The target is a regulator protein from Alphaproteobacteria, or possibly one domain of it.

Target sequence: MTDSAEPTTVRRVRIMIVEDDALVALGIRCTLDELGYEVCGVAASEPEALALAGRTQPELALMDIRLRGPTDGIDTARRLRAEFGIRSVYLSAYTDHQTMSRITSTYPLGFVQKPYSAVQLRMALDLAVRRLGA

Starting nanobody, numbered sequentially rather than by an antibody scheme: QVQLVESGGGLVQAGGSLRLSCAASGSIVGNNYMGWYRQAPGKQRELVAAILSSGTTRYADSVKGRFTISRDNAKNTVYLQMNSLKPGDTAVYYCNLKEFRGLYILDYWGQGTQVTVSS

All structures and binding changes here are computational predictions, not experimental observations.

The first variant carried Y108I, and the predicted verdict was neutral. In the binder's CDR3, Tyr108 had rested against target Pro7, whereas isoleucine met Thr8. The pose shifted, adding a backbone hydrogen bond from binder Trp109 to target Pro7 but losing one from binder Arg58 to target Phe84. These changes may have canceled out, and the starting design remained the parent.

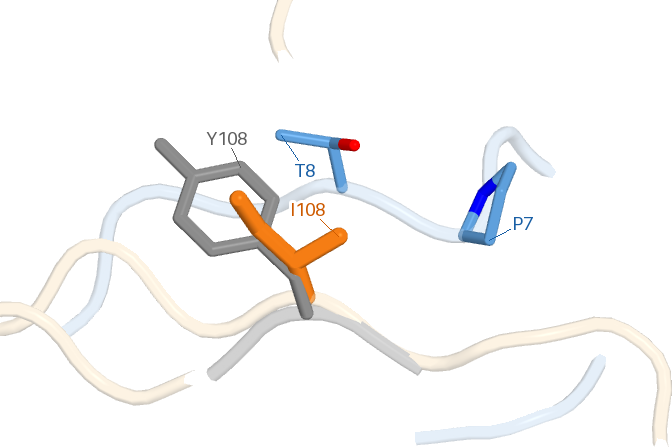
Y108I near target Pro7 and Thr8, with the old binder laid onto the new pose, the old side chain gray, the new one orange and target residues blue. Throughout, dashed lines are the polar contacts of just the one model drawn; the text counts only contacts that most of the models share.

When R58Y/I105Y/D107H was introduced, predicted binding weakened. The variant could not be placed reliably, so only the parent's contacts offered clues. In CDR2, Arg58 had hydrogen-bonded to the backbone of target Phe84. In CDR3, Ile105 had paired backbones with target Arg11, and Asp107 had formed a salt bridge with the same arginine. Histidine would give up that negative charge and tyrosine might crowd position 105, but no one substitution could be blamed.

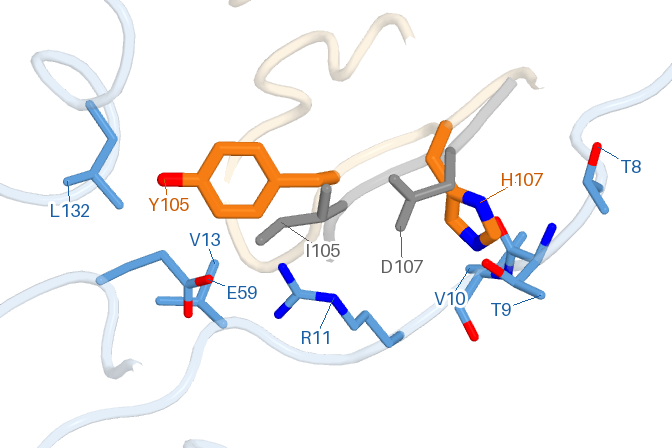
I105Y/D107H laid onto the parent's pose, near target Thr9, Arg11, Val13 and Glu59.

The R58D/L103V variant lost predicted affinity. It reversed the charge of a binder residue lying against target Phe84 and Gly85, and shortened CDR3's Leu103, which had touched target Tyr37 and shared a backbone hydrogen bond with Val13. With no dependable model of the complex, the cause stayed unclear.

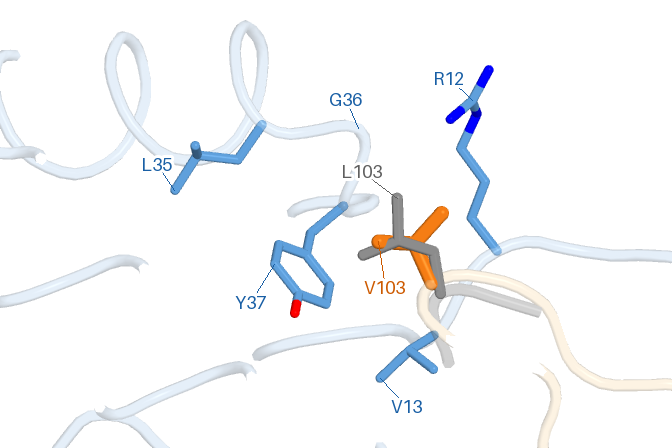
L103V near target Val13, Gly36 and Tyr37.

Applied to the same parent, N32Q/S53D/G102D was predicted to be detrimental. Asn32 in CDR1 and Ser53 in CDR2 had only brushed target Gly133, while Gly102 in CDR3 had grazed target Val13 and Val129. The new pose was uncertain. An aspartate beside two valines could be costly to strip of water, and replacing glycine restricts a loop, but both explanations were conjecture.

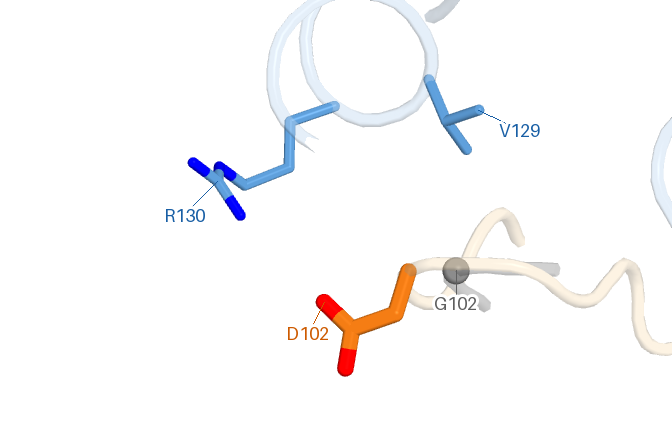
G102D near target Val129 and Arg130.

For R58F/L106F, the computed verdict was a loss. Phenylalanine at binder position 58 could not supply arginine's hydrogen bond to the target Phe84 backbone. At 106 it put a rigid ring where leucine had fitted against target Pro7 and Val10. No trustworthy pose emerged to show which mattered, and the starting design was kept.

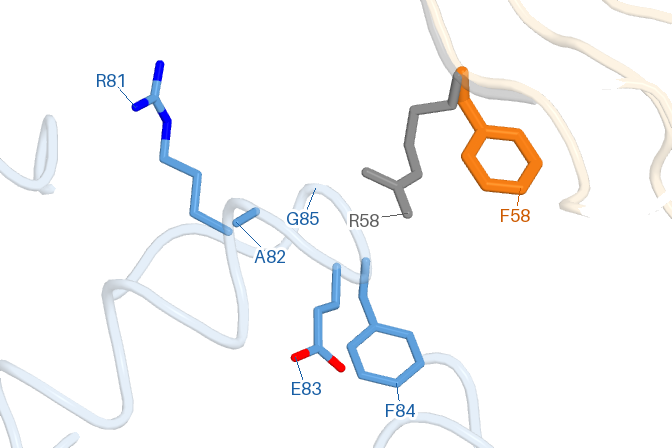
R58F laid onto the parent's pose, near target Arg81, Phe84 and Gly85.

With R58D/Y104L/Y108I, predicted binding improved. Binder Asp58 gave up arginine's contacts with target Phe84 and Gly85 and formed a salt bridge with Arg81, on a target helix. Leu104 lay against target Val10 and Arg12 as tyrosine had, and Ile108 only skimmed target Thr8. The binder's framework also engaged, its Tyr37 bonding to the backbone of target Phe84 and its Leu47 to that of Glu83, although binder Asn31 lost a hydrogen bond to target Leu132.

Putting an acid opposite Arg81 made chemical sense, but R58D had also been part of a weaker variant and could not be given the credit alone. All three substitutions went into the new parent.

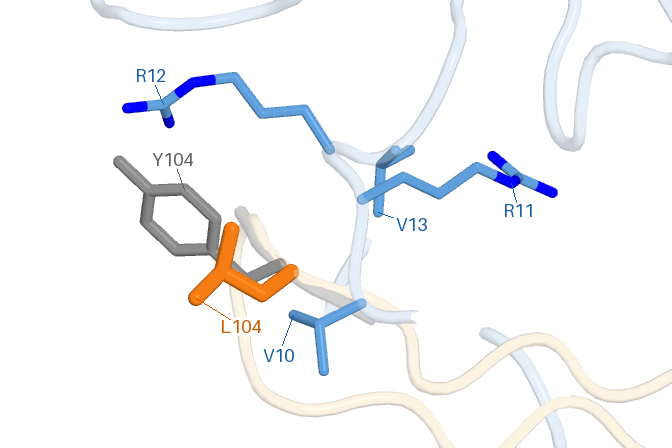
Y104L near target Val10 and Arg12.

The F100M variant suffered a large drop in predicted affinity. In CDR3, Phe100 had sat against Leu132 and Gly133 at the end of the target's last helix, and with methionine the binder no longer settled into a credible pose. Both side chains are hydrophobic, so the site probably depended on the flat, rigid shape of the ring.

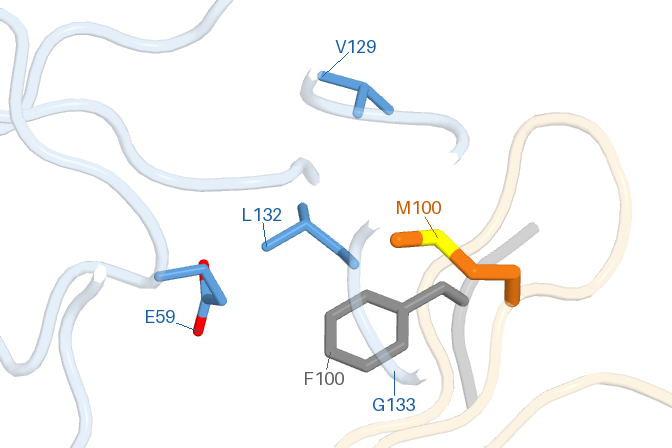
F100M laid onto the parent's pose, near target Val129, Leu132 and Gly133.

Trimming a single carbon with I105V was predicted to be strongly beneficial. Isoleucine had touched target Val13 and Glu59. Valine kept the backbone hydrogen bond with target Arg11 and nestled against Arg11 and Val13, without reaching Glu59. Valine suits an extended backbone, and its smaller size may have let CDR3 sit more comfortably along the target's strand. This variant became the parent.

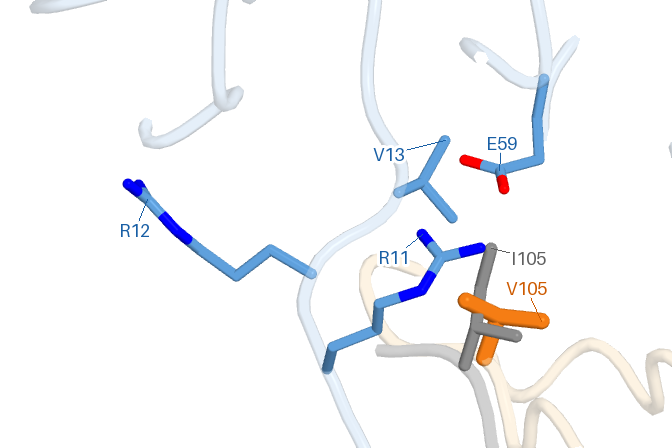
I105V near target Arg11, Val13 and Glu59.

Next came V105L, and the modelled verdict was a heavy loss. Leucine preserved the backbone bond and the contacts with target Arg11 and Val13, and also reached Arg12 and Glu59. Touching more of the target evidently did not mean fitting it better. Together with isoleucine, the result suggested a tight site that preferred a short side chain branched close to the backbone.

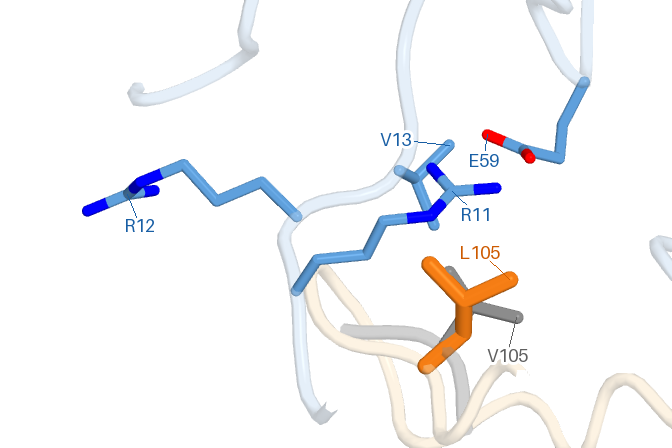
V105L near target Arg11, Arg12, Val13 and Glu59.

Once I28S/L103V/L104Y was introduced, computed binding strengthened. Position 28 in CDR1 made no lasting target contact in either form. Val103 kept the backbone bond with target Val13 and touched Gly36 as well as Tyr37. The restored Tyr104 still lay against target Val10 and Arg12, and offered Arg12 a hydrogen bond that leucine's side chain could not. Elsewhere, binder Ser54 gained a backbone bond with target Ala134, while binder Asn31 lost its contacts with the target's tail.

The three substitutions were carried forward together. L103V, like R58D, had now appeared in both a weaker and a stronger variant, a reminder that a combined result says little about each part.

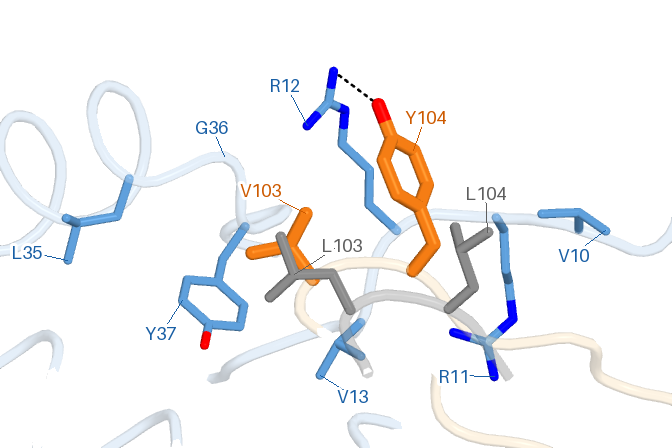
L103V/L104Y near target Val10, Arg12, Val13, Gly36 and Tyr37.

The N32H/T56W variant gained predicted affinity and became the parent. Binder His32 only grazed target Gly133, as asparagine had. In CDR2, Thr56 had hardly reached Tyr107 on a target loop, whereas tryptophan rested against it. That aromatic contact was the likelier source of the gain, though it was not tested alone, and it came with the loss of a contact between binder Ile108 and target Thr9.

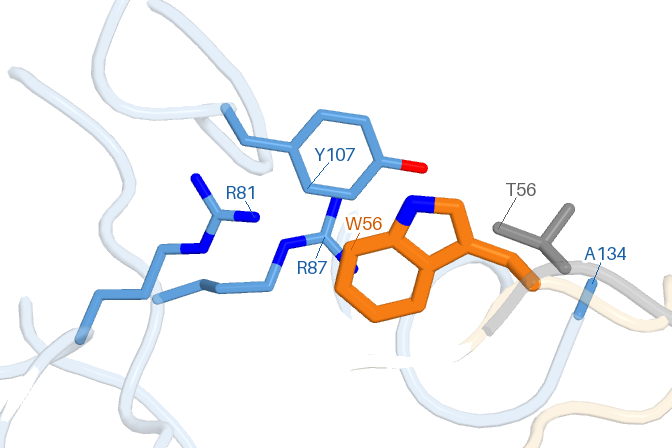
T56W near target Arg81, Arg87, Tyr107 and Ala134.

In this parent, D58N/K98T was predicted to be highly detrimental. Binder Asp58 had held the salt bridge to target Arg81, and Lys98 in CDR3 had lain against target Glu59. Neither replacement kept a steady contact. The pose shifted, and binder framework residues Gln44, Arg45 and Leu47 let go of target Gly54, Gln57 and Phe84. Lys98 had looked like a liability because it sat near the positive target Arg11, but its closeness to the negative Glu59 may have outweighed that repulsion.

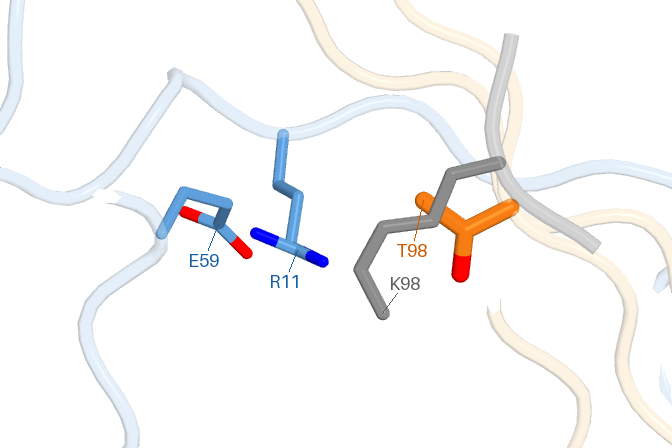
K98T near target Arg11 and Glu59.

The prediction for L52N/W56I/Y104D was a steep loss, with no reliable pose. In the parent, Leu52 of CDR2 had covered target Leu132, Gly133 and Ala134, Trp56 had met target Tyr107, and Tyr104 had spanned target Val10 and Arg12. The variant removed two rings and put polar groups at two sites with hydrophobic contacts. Lost packing was a plausible cause, though it could not be traced to one position.

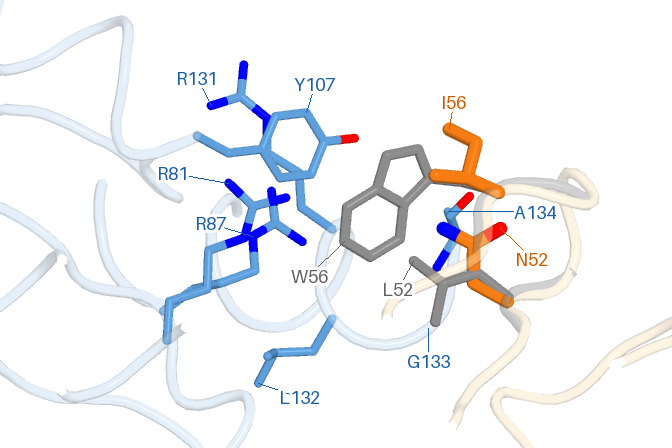
L52N/W56I laid onto the parent's pose, near target Tyr107, Leu132, Gly133 and Ala134.

When D58N was introduced alone, predicted binding weakened. Asparagine hydrogen-bonded to target Arg81 but could not form aspartate's salt bridge. Since the two side chains are nearly the same shape, this pointed to the value of the charge itself. The loss was smaller than with D58N/K98T, suggesting that removing Lys98 had added to the damage there.

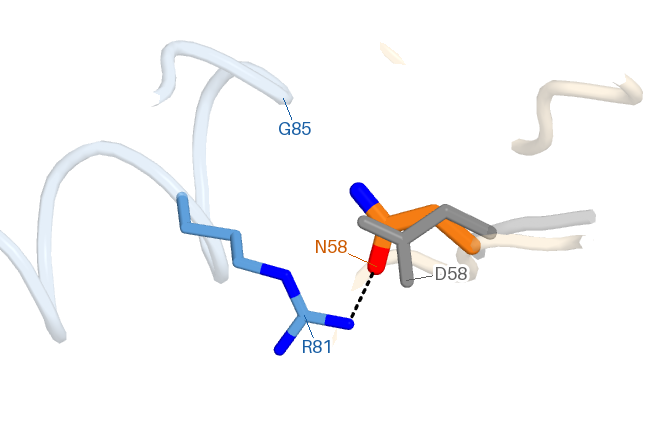
D58N near target Arg81 and Gly85.

The Y104G variant lost predicted affinity. Without a side chain, the binder residue made only faint contact with the target from Val10 to Val13, and the hydrogen bond to Arg12 disappeared. Glycine may also have loosened the stretch of CDR3 that pairs with the target's strand.

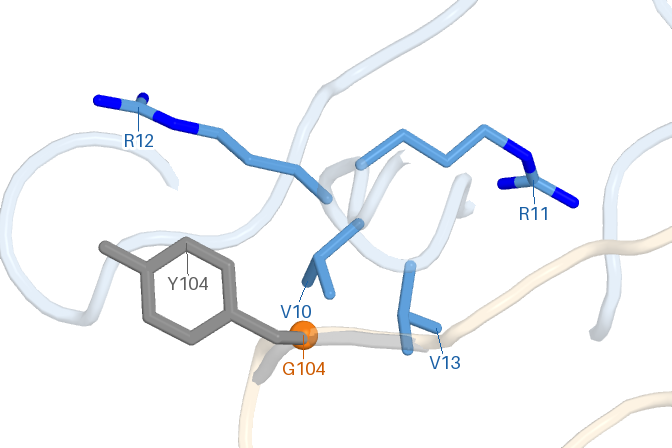
Y104G near target Val10, Arg11, Arg12 and Val13.

Applied by itself, K98Y was predicted to harm binding severely. Tyrosine removed the like charge near target Arg11, but also replaced the lysine that had met Glu59, and the complex could not be modelled with confidence. As with threonine, relieving the apparent repulsion brought no reward. A slender, positive side chain seemed to suit this spot.

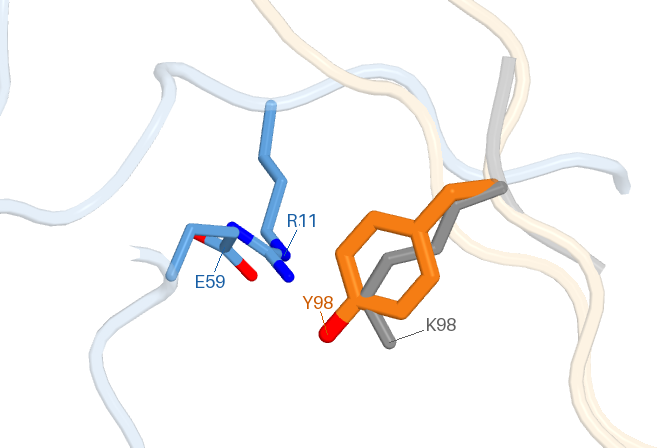
K98Y laid onto the parent's pose, near target Arg11 and Glu59.

For V105Q, the computed verdict was a large loss. Valine had fitted against target Arg11 and Val13, while the longer, polar glutamine yielded no convincing pose. This agreed with the earlier substitutions at 105, where every larger side chain had belonged to a design predicted to bind less well.

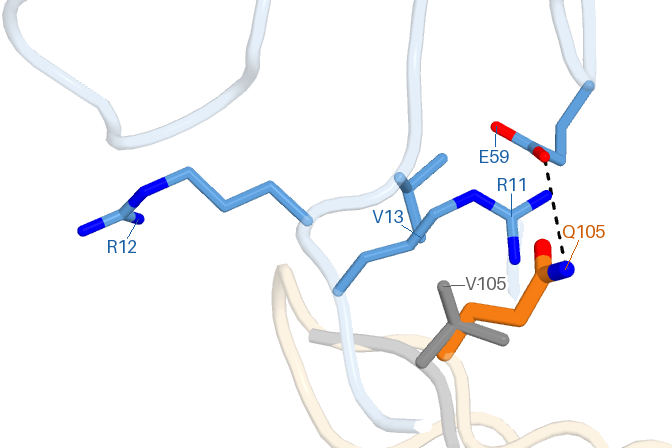
V105Q laid onto the parent's pose, near target Arg11, Val13 and Glu59.

With Y104E, modelled binding weakened. An acid might seem a natural partner for target Arg12, yet glutamate formed no salt bridge and touched only Val10. Tyrosine had both leaned against Arg12 and hydrogen-bonded to it, so a broad ring with a polar tip apparently served better than an opposite charge.

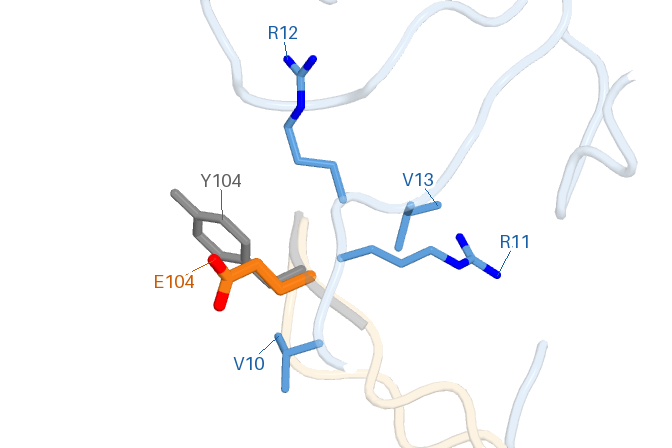
Y104E near target Val10 and Arg12.

The best design overall was the parent produced by N32H/T56W. It carried I28S/N32H/T56W/R58D/L103V/I105V/Y108I relative to the start, with position 104 back at tyrosine. Its interface was modelled with confidence, and it was predicted to bind far better than the starting nanobody.

Final sequence: QVQLVESGGGLVQAGGSLRLSCAASGSSVGNHYMGWYRQAPGKQRELVAAILSSGWTDYADSVKGRFTISRDNAKNTVYLQMNSLKPGDTAVYYCNLKEFRGVYVLDIWGQGTQVTVSS

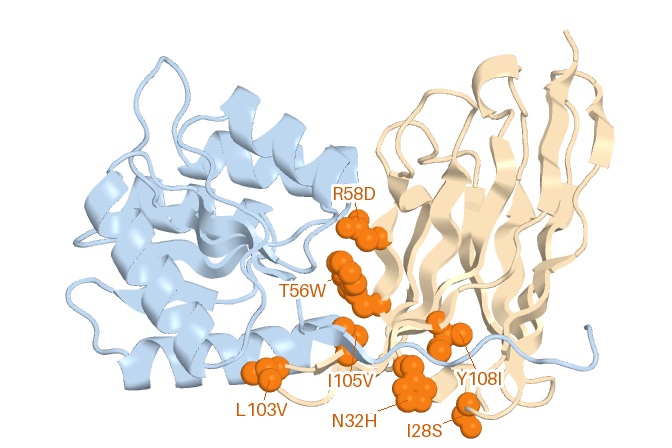
The final complex, with the target pale blue, the binder pale orange and the side chains that differ from the start shown as orange spheres.

The predictions favored a binder whose CDR3 ran alongside the target's first strand, with binder positions 103, 105 and 107 making backbone hydrogen bonds to target Val13, Arg11 and Thr9. Position 105 wanted a small, branched hydrophobe, with valine well ahead of isoleucine, leucine and glutamine. Position 104 did best with tyrosine across target Val10 and Arg12, and position 100 with phenylalanine against the target's last helix. Charge appeared to matter at binder Asp58, opposite target Arg81, and probably at Lys98, beside target Glu59.

The favored design also kept binder Asp107 paired with target Arg11, Leu52 against the target's tail and Trp56 against target Tyr107, though these were only ever changed in combination. Framework contacts from binder Gln44, Arg45, Leu47 and Asp61 extended the interface. The predictions argued against enlarging position 105, giving up the ring at 100 or 104, neutralizing Asp58, or replacing Lys98 merely because a like charge sat nearby.